Side-chain replacements in a nanobody designed against a Burkholderia cupin domain protein

The starting design is a 120-residue nanobody (VHH) that lies across several strands of a cupin domain-containing protein from Burkholderia, using all three CDR loops and part of its framework. Structures and outcomes here are computed rather than measured, with every change in binding inferred from a structure prediction model's assessment of the interface. Residues are numbered sequentially along each chain, without an antibody numbering scheme.

Target sequence: MNGKIVTGSIHHANNFKPLTVEEGGWQTLKGNPATQVHDFVNNGTMWCALSTWEACAIRETINNYSSIQVLEGDLTITHGDEVIELTAGGLAFFTPGMEVVFEVKTHMREVFTVFGEFNA

Starting nanobody sequence: QVQLQESGGGLVQPGGSLRLSCAASGLTFKINFMSWYRQAPGKERELVATTASDDGSTQYADSVKGRFTISRDNAKNTVSLQMNSLKPEDTAVYYCNLLPREGKRAGDYWGQGTQVTVSS

This is the structural model for those sequences.
Amino acid sequence: MNGKIVTGSIHHANNFKPLTVEEGGWQTLKGNPATQVHDFVNNGTMWCALSTWEACAIRETINNYSSIQVLEGDLTITHGDEVIELTAGGLAFFTPGMEVVFEVKTHMREVFTVFGEFNA
Amino acid sequence: QVQLQESGGGLVQPGGSLRLSCAASGLTFKINFMSWYRQAPGKERELVATTASDDGSTQYADSVKGRFTISRDNAKNTVSLQMNSLKPEDTAVYYCNLLPREGKRAGDYWGQGTQVTVSS
């Protein structure tokens, strides 16, 4: 990171580790949220990773500027009076303080980036 | 206009019971989740119980599991929360929440809240 290029691939297929509901800070609305995460960068100020999800729904308070890109499957996002459906190639961007519901109806694979100080 | 009317709050002794009710009117959309949240003074709002419209599945916060029961009357668009074996730590404002299934204008809907106080 300090003057070196860090690379990764969205096609990466191994070395995934679980992230629990407690570690994610999620309130479960449906199913048993379980995500598998493969970090490209996780250094306290930037976290960029792949994650995969089985069917579930969660409510989350967003604490950081962040982005996601859906690579496979479907993601429904609810914030305030907006309901957004994303499929492969869909992008979403978040700012601190947003209360968001994420719903995965079947499965979902994404790449995400989180900026700023975090405790995930 | 969508309106949520909570009722059933009040003062009760430890070990007592209350039944909260939330009637929804003005619905122009299908509902995905109907939920109860609570917020105690100085604390963040937390999910208490939720029910999914598609299969009727339920989720409960660990702190209320076995004591609280969420139920739904689809004919009346009413969701209820039966609260048994109440404890002082259940004291909070309880909010009804509807999460829509579709549409950008559907949004996340909240009631005005009803106070539950558990005190001897």

On one side, the nanobody's Phe33, Leu47, Thr50, Ala52 and Gln59 cover the target stretch from Gln27 to Gly31, where its Asp54 and Asp55 form salt bridges with target Lys30. Nearby, nanobody Asn32 hydrogen-bonds to target Glu103. On the other side, the nanobody's Tyr37, Asp108 and Trp110 gather around target Arg59, and its Leu99 rests on target Thr78 and Val101. Each step alters the nanobody and is compared with the parent sequence, the best design up to that point.

The first step puts leucine in place of Asp108 in CDR3, and the modelled interaction gets weaker. The aspartate forms a salt bridge with target Arg59, while its backbone hydrogen-bonds to that of target Gly80. The variant has no dependable placement on the target. Leucine cannot pair with the arginine's charge, which probably contributes to the loss.

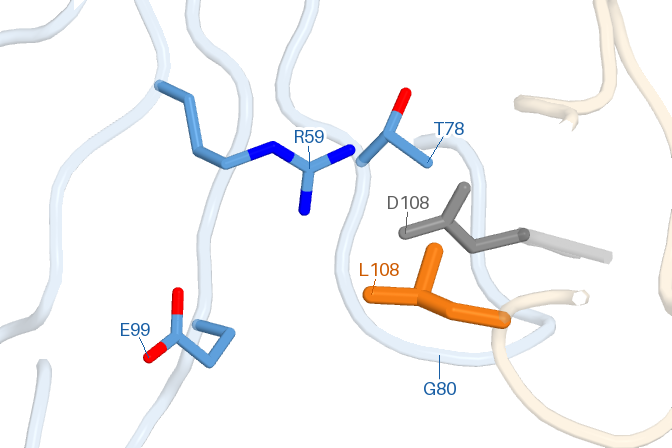
Leucine in place of Asp108 near target Arg59, Thr78, Gly80 and Glu99, with the old side chain gray, the new one orange and target residues blue. Each close-up shows one of several predicted models, with close polar atoms joined by dashes; the discussion ignores those that don't recur across predictions.

The next step combines glutamate in place of Gln59, tyrosine in place of Leu99 and valine in place of Ala106. Together they weaken the modelled interaction and leave the binding arrangement uncertain. In the parent sequence, Gln59 lies against target Thr28 and Leu29 and hydrogen-bonds to the Gly31 backbone, Leu99 covers target Thr78 and Val101, and Ala106 only grazes target Asp81. Glutamate lacks the amide's hydrogen-bond donor and the other replacements add bulk, but their effects cannot be separated.

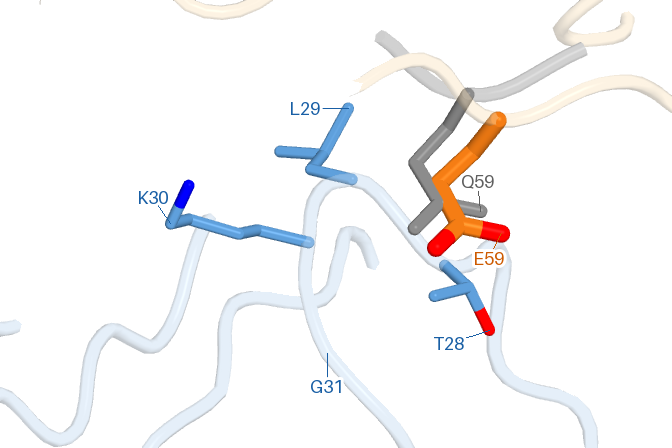
Glutamate in place of Gln59, with target Thr28, Leu29, Lys30 and Gly31.

With threonine in place of Ala52 in CDR2, the modelled interaction is weaker. The alanine's methyl group sits against target Lys30, and the variant cannot be positioned reliably. A branched side chain may crowd the lysine where it meets the nanobody's aspartates.

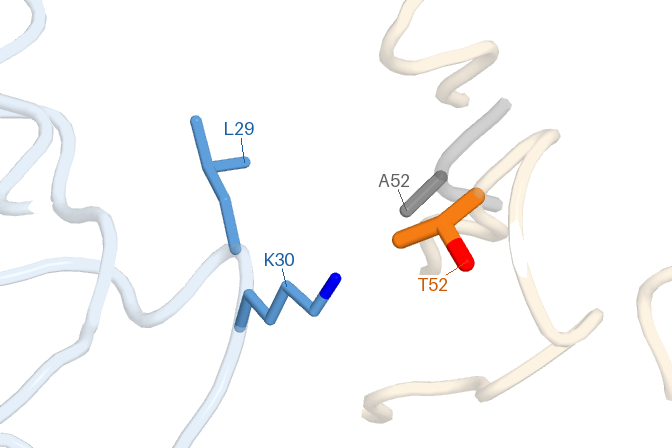
Threonine in place of Ala52, with target Leu29 and Lys30.

Lysine in place of Phe33 in CDR1 gives a weaker modelled interaction. The ring lies against target Leu29, Lys30, Ala57 and Glu103, whereas the variant finds no well-defined position. Lysine could in principle pair with Glu103, but losing the broad nonpolar face and adding positive charge near Lys30 probably cost more.

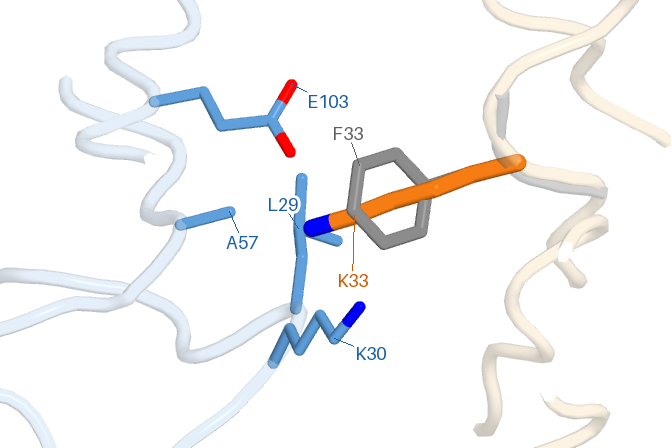
Lysine in place of Phe33, with the variant laid onto the earlier design's pose beside target Leu29, Lys30, Ala57 and Glu103.

Leucine in place of Phe29 in CDR1 makes the modelled interaction stronger. Neither side chain keeps steady contact with the target, so the effect is presumably indirect, perhaps through the way the loops settle. Nanobody Asn32 loses its hydrogen bond to target Glu103, and nanobody Arg101 gains a salt bridge to that glutamate, although it also approaches the like-charged target Lys30. This variant becomes the parent sequence.

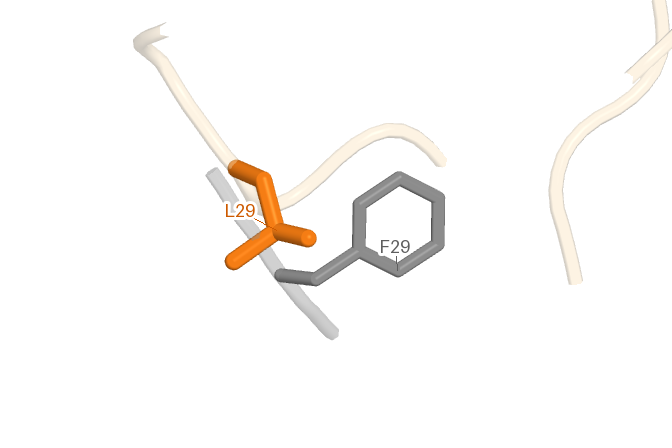
Leucine in place of Phe29, with no target residue close enough to be drawn.

The following step introduces glycine in place of Ala52, tyrosine in place of Asp54 and isoleucine in place of Leu99. The modelled interaction gets much weaker. Ala52 now only brushes target Lys30, Asp54 forms a salt bridge with it, and Leu99 covers target Thr78 and Val101. The variant has no trustworthy placement. Removing the charge pair is a plausible cause, but so are a looser CDR2 and the altered branching at position 99.

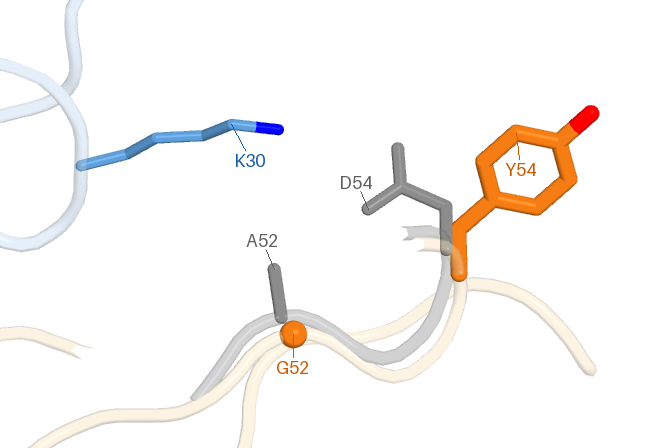
Tyrosine in place of Asp54 and glycine in place of Ala52, with the variant laid onto the earlier design's pose beside target Lys30.

Glycine in place of Leu99 weakens the modelled interaction sharply. Nothing remains of the side chain that rests on target Thr78 and Val101, and the prediction no longer settles on a binding arrangement. The replacement probably leaves a nonpolar gap and makes the base of CDR3 more flexible.

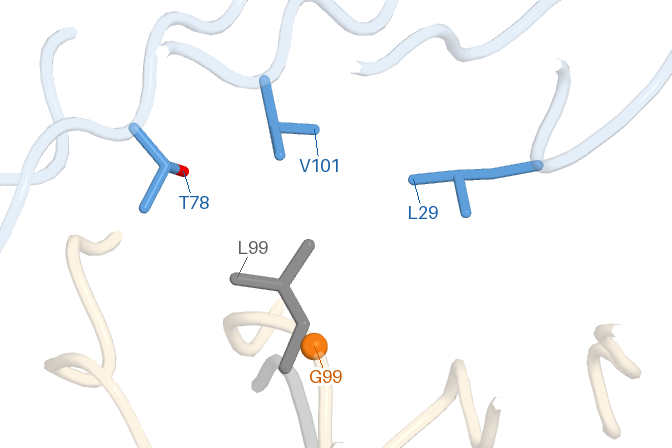
Glycine in place of Leu99, with the variant laid onto the earlier design's pose beside target Leu29, Thr78 and Val101.

With glutamate in place of Asp55, tyrosine in place of Gln59 and arginine in place of Gly103, the modelled interaction is far weaker. Asp55 pairs with target Lys30, and Gln59 runs along target Thr28 to Lys30 and hydrogen-bonds to the Gly31 backbone. The nanobody's Gly103 has no lasting target contact. Every new side chain is larger, but the variant's position is too uncertain to show which is responsible.

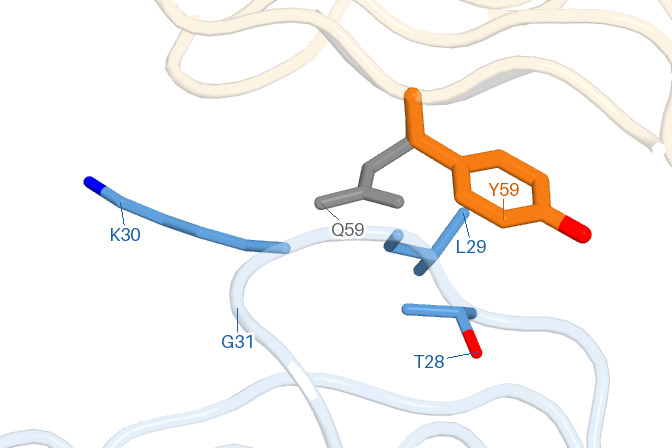
Tyrosine in place of Gln59, with the variant laid onto the earlier design's pose beside target Thr28, Leu29, Lys30 and Gly31.

Lysine in place of Arg101 in CDR3 leaves the modelled interaction weaker. The arginine forms a salt bridge with target Glu103 while lying near target Lys30. Lysine preserves the charge, yet the variant is not placed with confidence. In this parent sequence, the arginine's reach or its broader hydrogen-bonding group may matter.

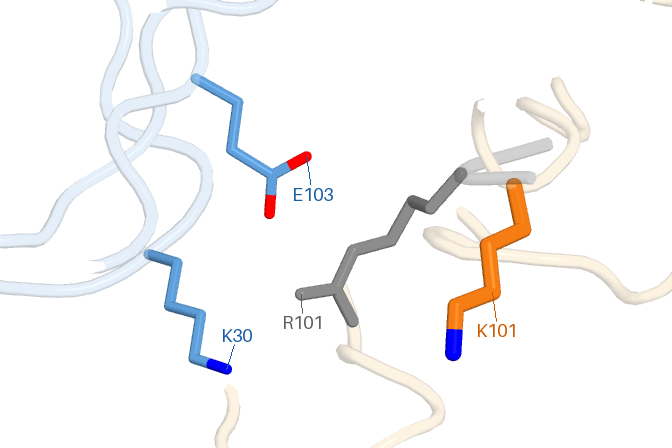
Lysine in place of Arg101, with target Lys30 and Glu103.

With lysine in place of Asn32 in CDR1, the modelled interaction becomes much stronger. The asparagine no longer has a steady partner, whereas the longer, positively charged lysine forms a salt bridge with target Glu103, the likely source of the gain. Nanobody Arg101 moves clear of target Lys30, and Ala106 settles against target Asp81. Packing is lost between nanobody Leu47 and target Leu29, and between nanobody Leu99 and target Thr78. Lys32 joins Leu29 in the parent sequence.

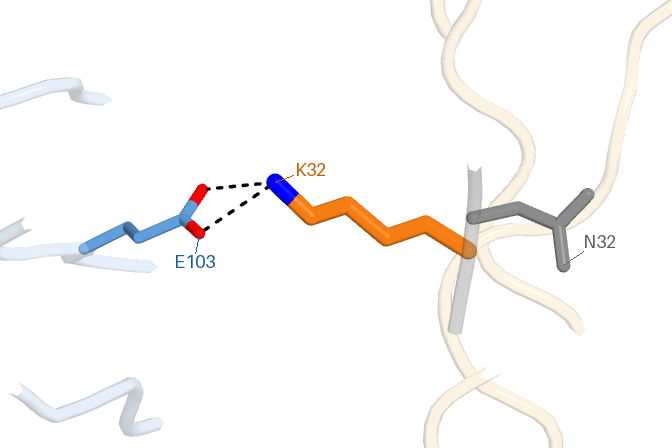
Lysine in place of Asn32, with target Glu103.

Glutamate in place of Asp54 in CDR2 produces a much weaker modelled interaction. The aspartate pairs with target Lys30, and although glutamate offers the same charge, the variant lacks a reliable placement. The contacts do not explain why one extra methylene group costs so much in this parent sequence.

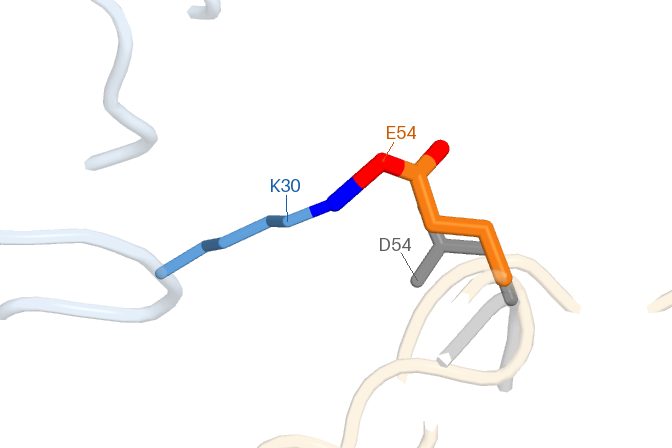
Glutamate in place of Asp54, with target Lys30.

When CDR3 carries leucine in place of Gly107, the modelled interaction weakens greatly. The glycine lightly touches target Gly80 and Asp81, and the variant's position on the target is unresolved. There may be no room for a side chain here, or the loop may need a backbone shape that glycine adopts most easily.

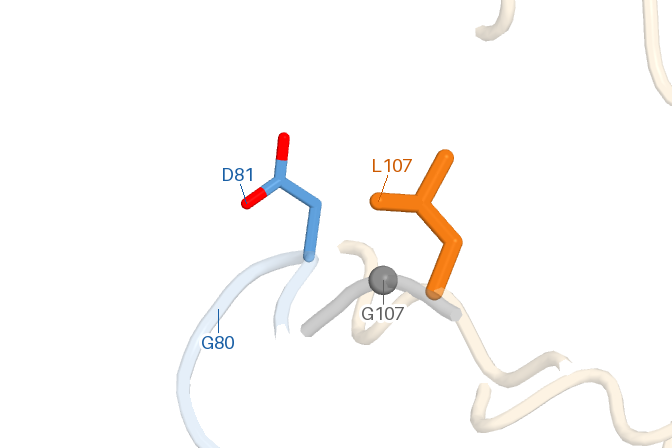
Leucine in place of Gly107, with target Gly80 and Asp81.

Glutamate in place of Asp108 makes the modelled interaction far weaker. It keeps the salt bridge to target Arg59 and adds packing and a backbone hydrogen bond with target Gly80, while nanobody Leu47 and Leu99 regain their lost packing. However, the nanobody loses the hydrogen bond from Asn97 to target Arg59, the salt bridge from Arg101 to target Glu103 and the contact of Ala106 with target Asp81. Its Glu102 also approaches the like-charged target Glu85. The longer side chain appears to preserve its own pairing by displacing the rest of CDR3.

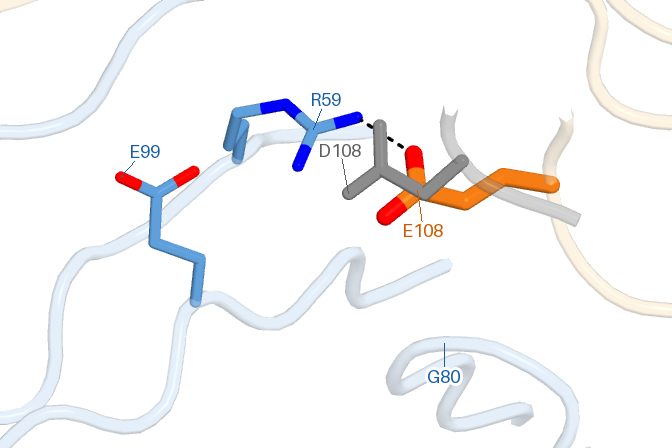
Glutamate in place of Asp108, with target Arg59, Gly80 and Glu99.

The next step brings isoleucine in place of Phe33, glycine in place of Ser35 and proline in place of Asp54. The modelled interaction weakens markedly, with no credible binding arrangement. Phe33 covers target Leu29, Lys30 and Ala57, Ser35 just reaches target Leu29, and Asp54 pairs with target Lys30. Both an aromatic surface and a charge are removed from around that lysine, so the loss cannot be assigned to one replacement.

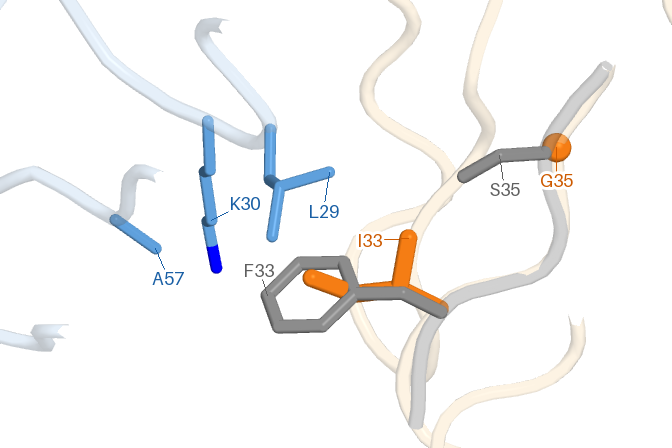
Isoleucine in place of Phe33 and glycine in place of Ser35, with the variant laid onto the earlier design's pose beside target Leu29, Lys30 and Ala57.

Arginine in place of Leu99 leads to a much weaker modelled interaction. The leucine rests on target Val101, and the variant cannot be docked with any certainty. A long, charged side chain probably suits this nonpolar spot poorly, especially with target Arg59 nearby. Together with the glycine result, this points to a need for nonpolar bulk of moderate size.

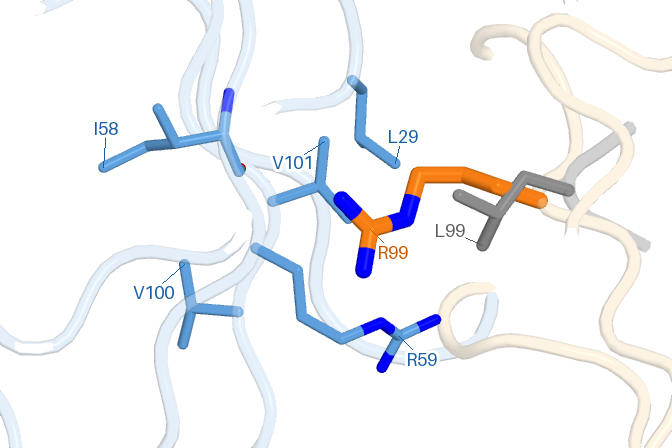
Arginine in place of Leu99, with the variant laid onto the earlier design's pose beside target Leu29, Ile58, Arg59, Val100 and Val101.

With glutamate in place of Asp54, alanine in place of Pro100 and threonine in place of Arg101, the modelled interaction gets stronger. Glu54 keeps the salt bridge to target Lys30, though it lies near the like-charged target Glu103. Position 100 has no steady target contact before or after. Thr101 retains the arginine's packing on target Val83 but gives up its hydrogen bond to target Thr78 and its salt bridge to target Glu103.

Further along CDR3, Lys104 and Ala106 gain backbone hydrogen bonds to target Val83 and Asp81, respectively, and Ala106 also meets target Glu82. Since Glu54 alone is strongly unfavorable, the gain probably depends on the CDR3 replacements, which may let the loop lie along the target's backbone. Neither is tested alone, and all three replacements enter the parent sequence.

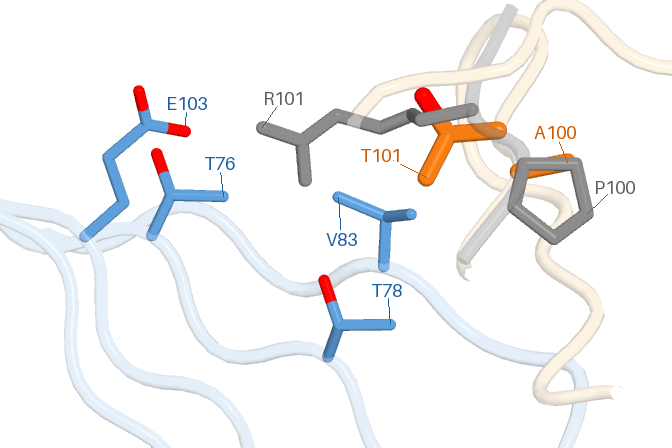
Threonine in place of Arg101 and alanine in place of Pro100, with target Thr76, Thr78, Val83 and Glu103.

Serine in place of Arg105 in CDR3 leaves the modelled interaction essentially unchanged. Both residues merely skim target Asp81 and Val83, which suggests that this side chain contributes little. Elsewhere, nanobody Asp62 is no longer close to the like-charged target Glu22, without evident benefit. The parent sequence keeps its arginine.

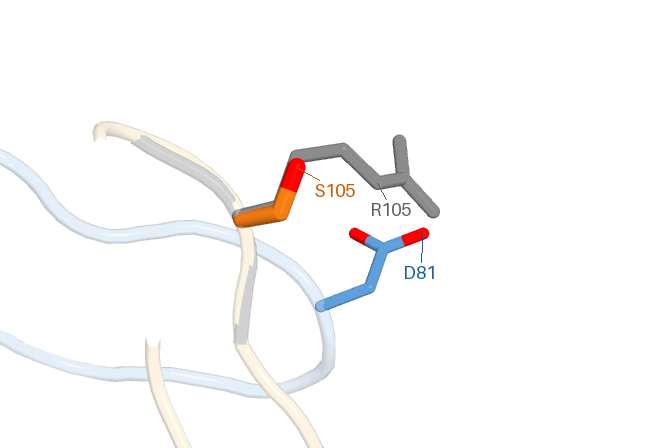
Serine in place of Arg105, with target Asp81.

With leucine in place of Phe33, the modelled interaction gets weaker. Phenylalanine spans target Leu29, Lys30 and Ala57, whereas leucine reaches only Leu29. Hydrophobic character alone therefore seems insufficient, and the breadth of the ring probably matters.

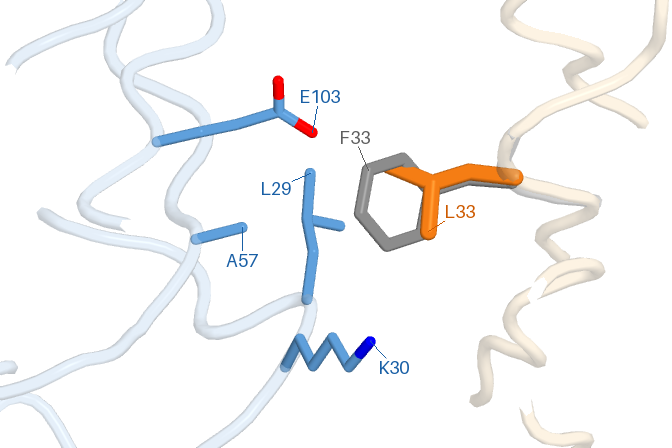
Leucine in place of Phe33, with target Leu29, Lys30, Ala57 and Glu103.

The best design overall carries Leu29, Lys32, Glu54, Ala100 and Thr101. Its modelled interaction is far stronger than that of the starting design, and its interface is predicted with confidence.

Final nanobody sequence: QVQLQESGGGLVQPGGSLRLSCAASGLTLKIKFMSWYRQAPGKERELVATTASEDGSTQYADSVKGRFTISRDNAKNTVSLQMNSLKPEDTAVYYCNLLATEGKRAGDYWGQGTQVTVSS

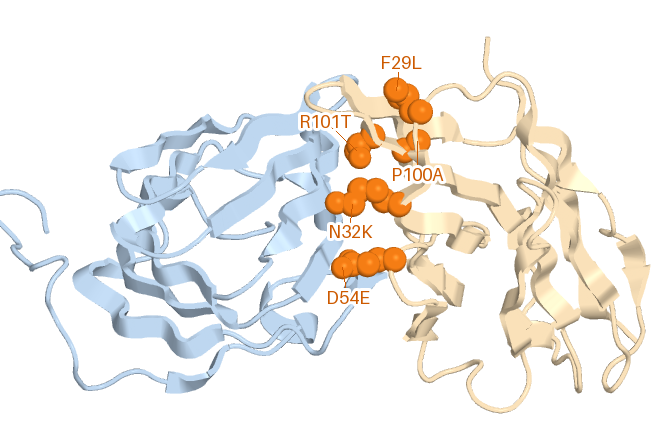
The whole final complex, with the target pale blue, the nanobody pale orange and the side chains that differ from the start as orange spheres.

The predictions favor a binder that answers this target's exposed charges with side chains of suitable reach. Target Glu103 is served by lysine at nanobody position 32, and target Lys30 by acidic residues at 54 and 55. Target Arg59 is held by the nanobody's short Asp108, supported by Tyr37 and Asn97, while framework Arg45 pairs with target Glu99. Between these charges, the predictions favor phenylalanine at 33 over target Leu29, Lys30 and Ala57, and leucine at 99 on target Val101, with nanobody Gln59 following the target from Thr28 to Gly31. They also favor a CDR3 that makes backbone hydrogen bonds to target Asp81 and Val83. Leucine at nanobody position 29 helps without steady target contact, and position 105 tolerates serine.

The predictions disfavor added bulk at nanobody positions 52 and 107, a smaller or charged residue at 33, glycine or arginine at 99, and leucine or glutamate at 108. Preserving charge does not make a replacement safe: glutamate at 54 appears in a stronger modelled interaction only alongside the changes at 100 and 101, so it should be judged together with them.